Scientist: The target is a Ryr domain-containing protein from Mycobacteriaceae, and the binder is a nanobody.

Target sequence: MWSGPVEPIAQAIHERWRSAQIAAGKPAPSWQELDESRRESSRDQARDIPAKLRAVGCDIAPLDRTRANDFAFADEEVERLASAEHARWVRERTADGWTPGDKDAARKTTPYLVPFEELPAEIADYDRDAVREIPRLLASVGLRVVRGRTPTLAP

Starting nanobody: QVQLQESGGGLVQPGGSLRLSCAASGFTFGIHDDSWVRQAPGEGREWVSYITDYYDDAYYADSVKGRFTIARDNVKNTLYLLMDSLKSDDTAVYYCARDKYLLYFVVNPDGLIVWGQGTQVTVSS

Here is the predicted structure of the unmutated complex.
Amino acid sequence: MWSGPVEPIAQAIHERWRSAQIAAGKPAPSWQELDESRRESSRDQARDIPAKLRAVGCDIAPLDRTRANDFAFADEEVERLASAEHARWVRERTADGWTPGDKDAARKTTPYLVPFEELPAEIADYDRDAVREIPRLLASVGLRVVRGRTPTLAP
Amino acid sequence: QVQLQESGGGLVQPGGSLRLSCAASGFTFGIHDDSWVRQAPGEGREWVSYITDYYDDAYYADSVKGRFTIARDNVKNTLYLLMDSLKSDDTAVYYCARDKYLLYFVVNPDGLIVWGQGTQVTVSS
């Protein structure tokens, strides 16, 4: 019926953030308390994961519970994935009417609608950290990253 | 070098208002979630409010909800806490802070938080 793991992955993205806030003693809304635009932002991130992985020669497979899930991207893979994640974010913001300018959510302006290579290091590190978490995120929904093959049809 | 400078505290009567400011140098607000925390005498630190990087969603501790407002001015690179209907329980040193981890795959692996020197708020009749 539904088209795969997009919704579970999107909810997992939100729940990882929420759990970190709760652990720090801060309030955070549940998935159900979010408005639709916030939920859709997480879904957009989730939809893009398969394409990002294929771009670095990786794919998704079911989690193998009989072995350790110790996958980590090489540094050059992290750079390419982070660049792809930033490009996704730029497309999302642009489609939502954001334009270059000082950061202002009410006016929908941001200084970060630039290529990844032009980002301040602190901002680029956000994208690097996010993509390094993809293996753990996928594991939370019963999936793992595999290397060295083109995407195949799931059984 | 990252520096945070809080200001705007002072002595105020119950029911009064204050606006706290936090000016930042060496980094830009709105890259991470930005926070106000406070510490009353003899107490641990309490998160008061935070504003998210994306969409500027604001969240408040129950003890201040409806009375305090967090705001961020990205042109001035300044974080604000607008405090209304102040109570004696609000007496504390107030700090601004950033939380390093929060946007896509929310992870807080080392919990690095940048704190300023604080500004004293005293609510006394």
């Amino acid at each position: 019926m539904w088209s795969g793991p997009v919704e579970p992955i999107a909810q997992a993205i939100h729940e990882r953030w929420r759990s970190a806030q709760i652990a720090a003693g801060k309030p955070a809304p549940s998935w159900q308390e979010l408005d639709e635009s916030r939920r859709e932002s997480s879904r957009d991130q989730a939809r893009d994961i398969p394409a990002k992985l294929r771009a670095v020669g990786c794919d998704i497979a079911p989690l193998d519970r009989t072995r350790a899930n110790d996958f980590a991207f090489a540094d050059e893979e992290v750079e390419r994935l982070a660049s792809a994640e930033h490009a996704r974010w730029v497309r999302e913001r642009t489609a939502d009417g954001w334009t270059p300018g000082d950061k202002d959510a009410a006016r929908k302006t941001t200084p970060y609608l630039v290529p990844f290579e032009e980002l301040p290091a602190e901002i680029a590190d956000y994208d690097r950290d996010a993509v390094r978490e993809i293996p753990r995120l996928l594991a939370s929904v019963g999936l793992r990253v595999v290397r060295g093959r083109t995407p195949t049809l799931a059984p | 070098q990252v520096q945070l400078q809080e200001s705007g505290g002072g002595l105020v009567q119950p029911g009064g208002s204050l606006r706290l400011s936090c000016a930042a140098s060496g980094f830009t607000f709105g890259i991470h979630d930005d926070s106000w925390v406070r510490q009353a005498p003899g107490e641990g630190r309490e998160w008061v409010s935070y504003i998210t990087d994306y969409y500027d969603d604001a969240y408040y501790a129950d003890s201040v909800k409806g009375r305090f407002t967090i705001a961020r001015d990205n042109v001035k690179n300044t974080l604000y806490l607008l405090m209304d209907s102040l109570k004696s329980d609000d007496t504390a040193v107030y700090y601004c802070a950033r939380d390093k981890y929060l946007l896509y795959f929310v992870v807080n692996p080392d919990g690095l938080i940048v704190w300023g020197q604080g500004t004293q708020v005293t609510v006394s009749s």

What is the site like?

Colleague: It spans helices and loops, mixing aromatic target residues such as W17, W89 and Y126 with charged ones such as K26, R38, K103 and E122. Every structure and binding effect here is computed, not measured. Numbering runs sequentially along each chain, without an antibody scheme.

Scientist: How does the nanobody mutant Y50L compare in affinity with the parent sequence, our starting design?

Colleague: It is predicted to fall short. Y50, in CDR2, rests against the target's W17, K26 and P27 and hydrogen-bonds to the P27 backbone. Leucine has neither ring nor hydroxyl, which probably matters, although the mutant has no reliable pose to inspect.

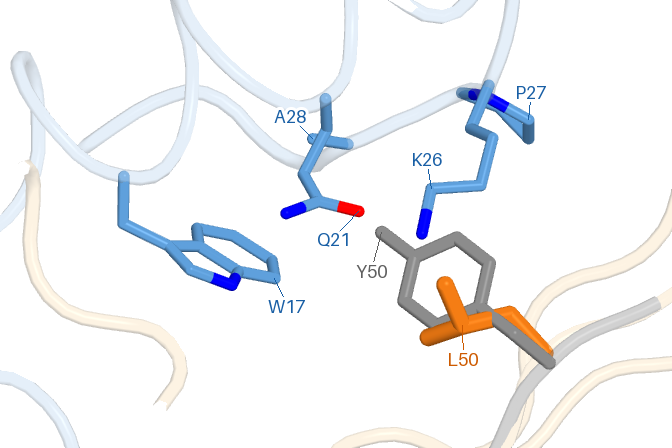
Y50L overlaid on the parent's pose, with the old side chain gray, the new one orange, and target residues W17, Q21, K26 and P27 blue. These views use one predicted model apiece and draw its polar contacts as dashes; only those that persist from model to model count as bonds in the text.

Scientist: Is I31N+Y50P+Y54S+K100L predicted to bind more strongly?

Colleague: No, more weakly. In the parent, I31 of CDR1 touches the target's E122 and I123, Y54 of CDR2 meets its W89, and K100 of CDR3 grazes its Y126. The mutant's placement is uncertain. Losing both tyrosines may hurt, but no change is isolated.

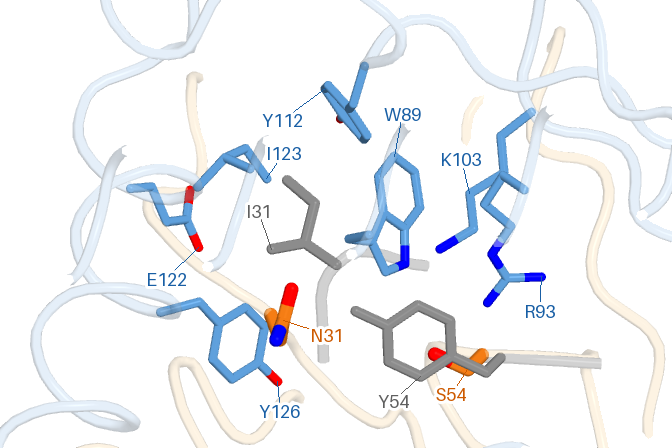
I31N and Y54S overlaid on the parent's pose, with target residues W89, E122 and I123.

Scientist: Sort F27Y+Y50L+D53R+Y101W: stronger, weaker or unchanged.

Colleague: A weaker predicted binder, with no dependable pose. It repeats Y50L and puts a positive charge at CDR2's D53, whose backbone bonds to the target's positive K103. Either could be costly. The parent's F27 and Y101 only brush the target.

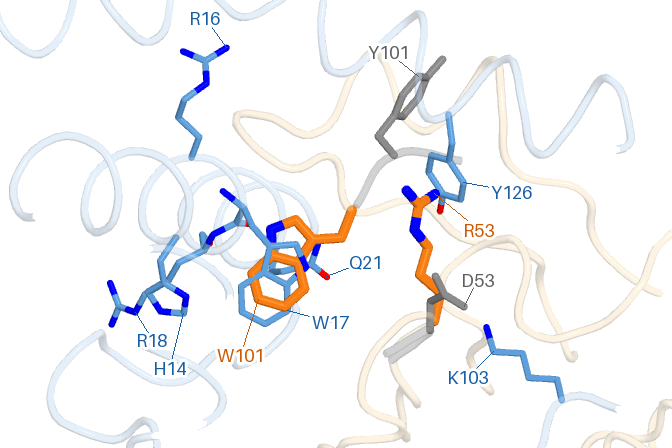
Y101W and D53R overlaid on the parent's pose, with target residues W17, Q21, K103 and Y126.

Scientist: What's the verdict on D33E?

Colleague: Favorable: predicted binding improves, and this becomes the parent sequence. D33, in CDR1, hardly reaches the target's W17 and Q21. Glutamate hydrogen-bonds to that Q21 and forms a salt bridge with target K26, so its extra methylene seems to supply the needed reach. The binder's Y50 also gains a hydrogen bond to Q21.

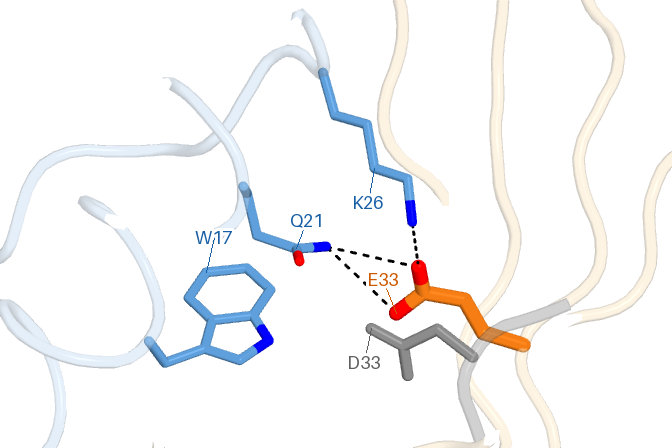
D33E with target residues W17, Q21 and K26.

Scientist: True or false: relative to this parent, Y50S would favor binding.

Colleague: False; predicted binding is far weaker. Y50 now lies against the target's W17, Q21, K26 and P27, bonding to Q21 and the P27 backbone. No clear pose emerges with serine, whose hydroxyl probably sits too close to the main chain to substitute.

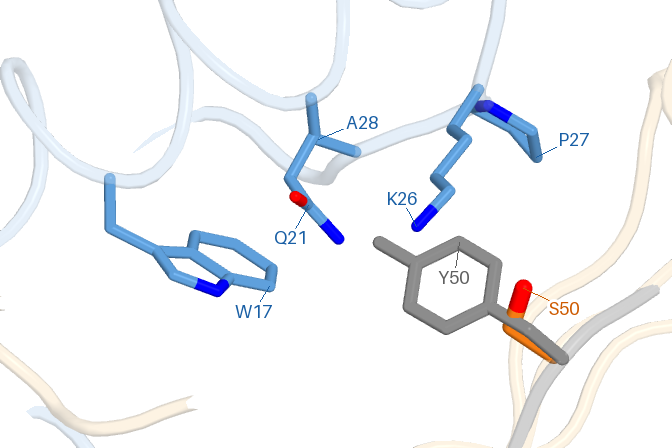
Y50S overlaid on the parent's pose, with target residues W17, Q21, K26 and P27.

Scientist: Up, down or flat: binding after Y50T?

Colleague: Sharply down in the prediction, again without a trustworthy pose. Threonine offers a methyl and a hydroxyl, but this position apparently needs tyrosine's broad ring and reach.

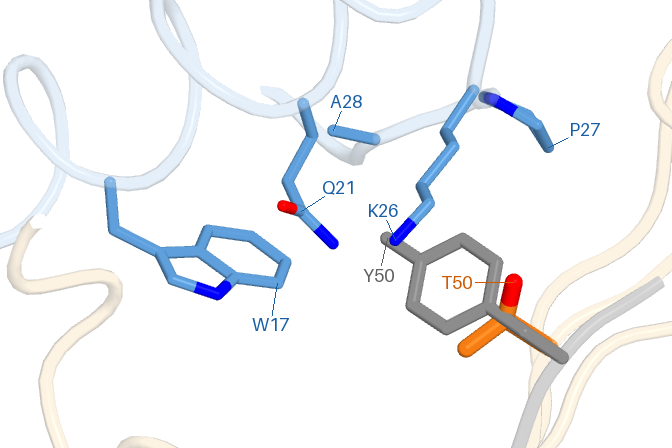
Y50T overlaid on the parent's pose, with target residues W17, Q21, K26 and P27.

Scientist: How does F29Y compare with the parent sequence?

Colleague: Its predicted affinity falls short. F29, in CDR1, has no lasting target contact, whereas tyrosine leans on the target's Y112 and bonds to it through the backbone. However, binder Y50 loses its bond to target Q21, and binder F105 leaves target R16. Those losses may outweigh the local gain.

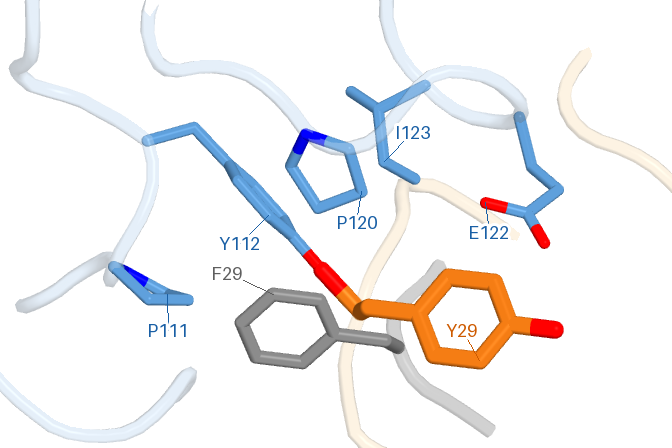
F29Y with target residues Y112, P120, E122 and I123.

Scientist: Is Y54W predicted to bind more strongly?

Colleague: No, it appears comparable, so the parent stays. Y54 contacts the target's W89 and hydrogen-bonds to its E92. Tryptophan keeps W89 and trades that bond for packing against target R93, plausibly an even exchange.

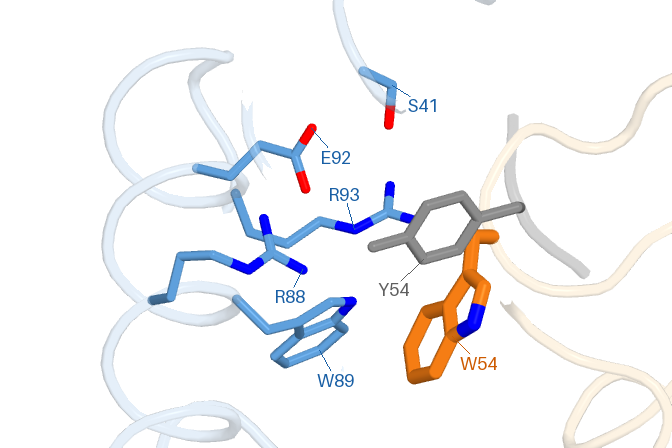
Y54W with target residues W89, E92 and R93.

Scientist: Which bin for D57Q: stronger, weaker or unchanged?

Colleague: Weaker, as modelled. D57, in CDR2, forms a salt bridge with the target's R38. Glutamine touches and hydrogen-bonds to that arginine but carries no charge, and binder Y55 loses its own contact with R38. The new contacts may not repay those losses.

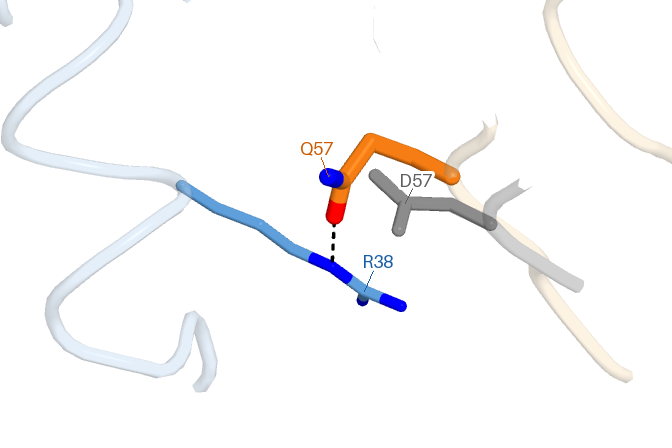
D57Q with target residue R38.

Scientist: What's the verdict on E33N+D53W+Y55Q+K100Y?

Colleague: Unfavorable, with much weaker predicted binding. The parent's E33 and D53 form salt bridges with the target's K26 and K103, respectively, and both charges disappear, along with the Y55 ring beside target R38. That is a plausible cause, but the mutant cannot be placed reliably and the changes cannot be separated.

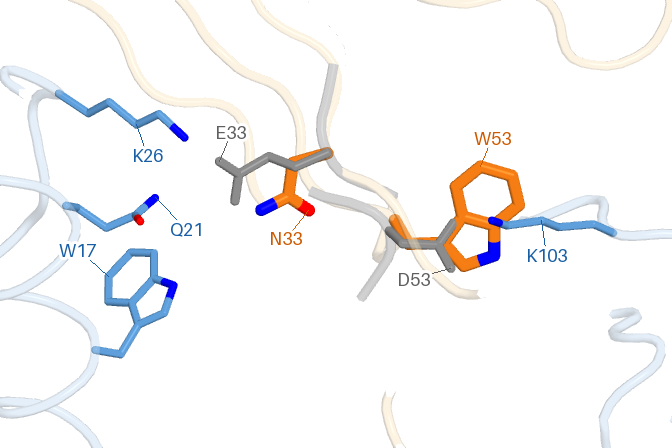
D53W and E33N overlaid on the parent's pose, with target residues W17, Q21, K26 and K103.

Scientist: True or false: E33L would favor binding.

Colleague: False; it is predicted to weaken binding greatly, and the pose is unresolved. Leucine can neither hydrogen-bond to the target's Q21 nor pair with its K26. Taken with D33E, this suggests that the position needs both an acidic group and enough length.

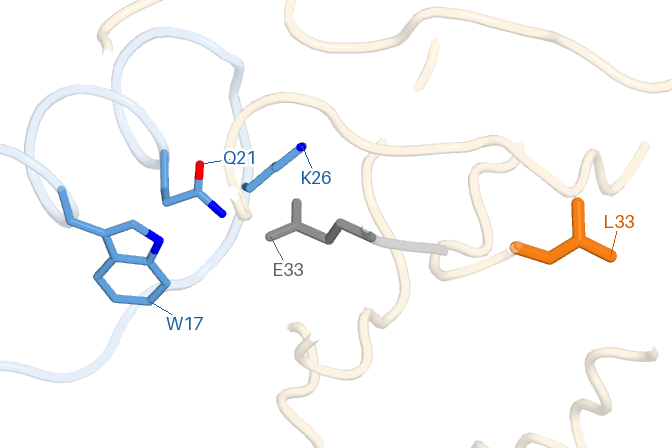
E33L overlaid on the parent's pose, with target residues W17, Q21 and K26.

Scientist: Up, down or flat after F105I?

Colleague: Predicted binding goes down. F105, in CDR3, lies against the target's R16. Isoleucine meets target A130 instead, while binder Y104 picks up target W89. These contacts don't readily explain the drop.

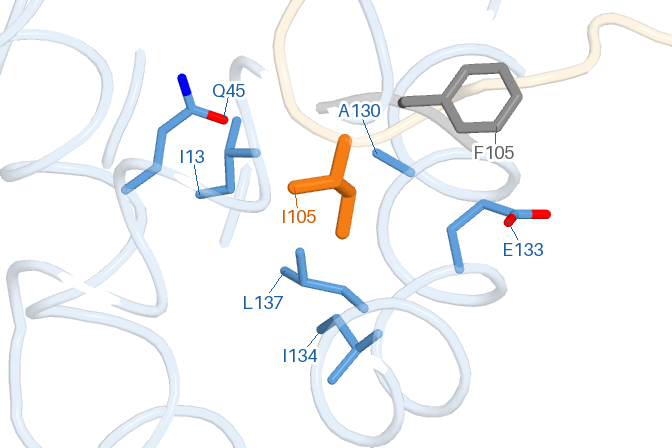
F105I with the parent overlaid on the mutant's pose, among target residues I13, A130, E133 and I134.

Scientist: How does H32R+D56I+Y59I+K100L compare with the parent sequence?

Colleague: It falls far short in predicted affinity, with no convincing pose. The binder's H32, D56 and K100 make little or no steady contact, but Y59, in CDR2, sits against the target's W17 and P29. Losing that ring is a reasonable suspect, though the other new side chains could also interfere.

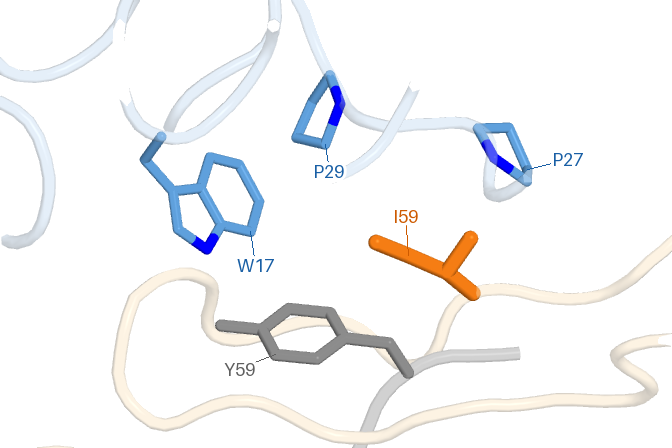
Y59I with target residues W17, P27 and P29.

Scientist: Is Y54W+D57F+Y101A+F105G predicted to bind more strongly?

Colleague: Yes, it appears to, and it becomes the parent sequence. W54 spreads across the target's W89, R93, K103 and Y112, and F57 replaces the salt bridge to target R38 with packing. A101, like the tyrosine before it, only skims target Y126. G105 gives up target R16 and makes a backbone-to-backbone hydrogen bond with target W17.

Nearby, binder L102 gains target D129, and binder L103 and Y104 gain contacts with target Q45, so smaller side chains may let CDR3 resettle. No single change earns the credit, and Y54W alone is neutral.

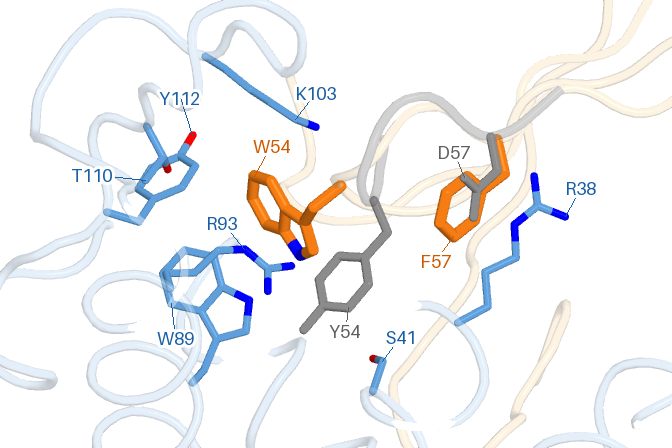
Y54W and D57F with target residues R38, W89, R93, K103 and Y112.

Scientist: Sort G30E+Y55D+L103M+N108R: stronger, weaker or unchanged.

Colleague: A stronger predicted binder, so these changes are kept. G30, in CDR1, offers just a backbone bond to the target's K103. E30 retains it, adds hydrogen bonds to the target's Y112 and E122, and nestles against its P120, E122 and I123.

Y55D largely gives up contacts with target R93, D96 and W98, while L103M exchanges target Q45 and E85 for Y126. N108R gives an unengaged CDR3 position a hydrogen bond to target Q21, although near the like-charged K26. The broader CDR1 contact may help, but the pose also shifts, so the gain belongs to the set.

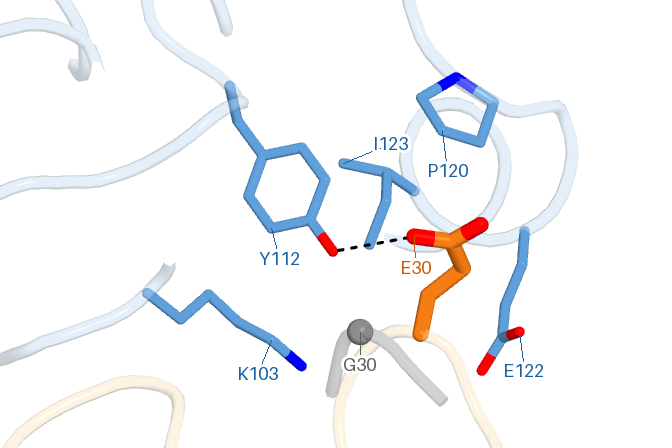
G30E with the parent overlaid on the mutant's pose, among target residues K103, Y112, P120, E122 and I123.

Scientist: Which design is best overall?

Colleague: The one carrying G30E+D33E+Y54W+Y55D+D57F+Y101A+L103M+F105G+N108R. Its predicted binding is far better than the starting nanobody's, and its interface is modelled with confidence.

Final sequence: QVQLQESGGGLVQPGGSLRLSCAASGFTFEIHEDSWVRQAPGEGREWVSYITDWDDFAYYADSVKGRFTIARDNVKNTLYLLMDSLKSDDTAVYYCARDKALMYGVVRPDGLIVWGQGTQVTVSS

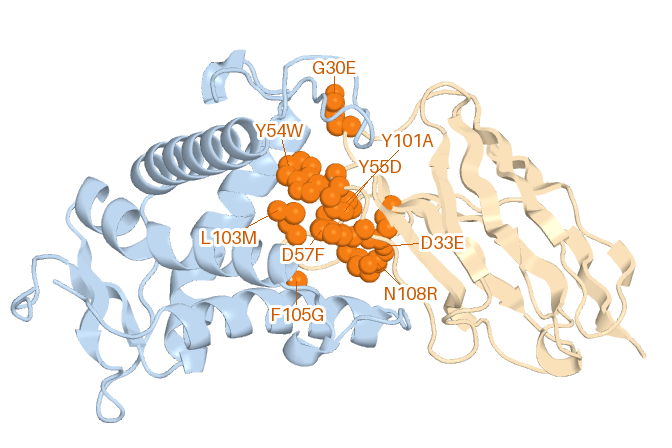
The final complex, with the target pale blue, the binder pale orange, and side chains that differ from the start as orange spheres.

Scientist: What does this target want from a binder?

Colleague: The predictions most clearly favor tyrosine at binder position 50, against the target's W17, Q21, K26 and P27, and glutamate at 33, reaching that Q21 and K26. With less direct support, they favor an acid at 53 for target K103, and aromatic rings at 54 for target W89 and at 59 for target W17 and P29. The binder's E30, F57 and small side chains at 101 and 105 are supported only within combinations.

They disfavor short or aliphatic replacements at 50, a nonpolar residue at 33, and the single changes F29Y, D57Q and F105I. Yet positions 57 and 105 accept other replacements as part of a set, so one unfavorable substitution need not rule out changing a position.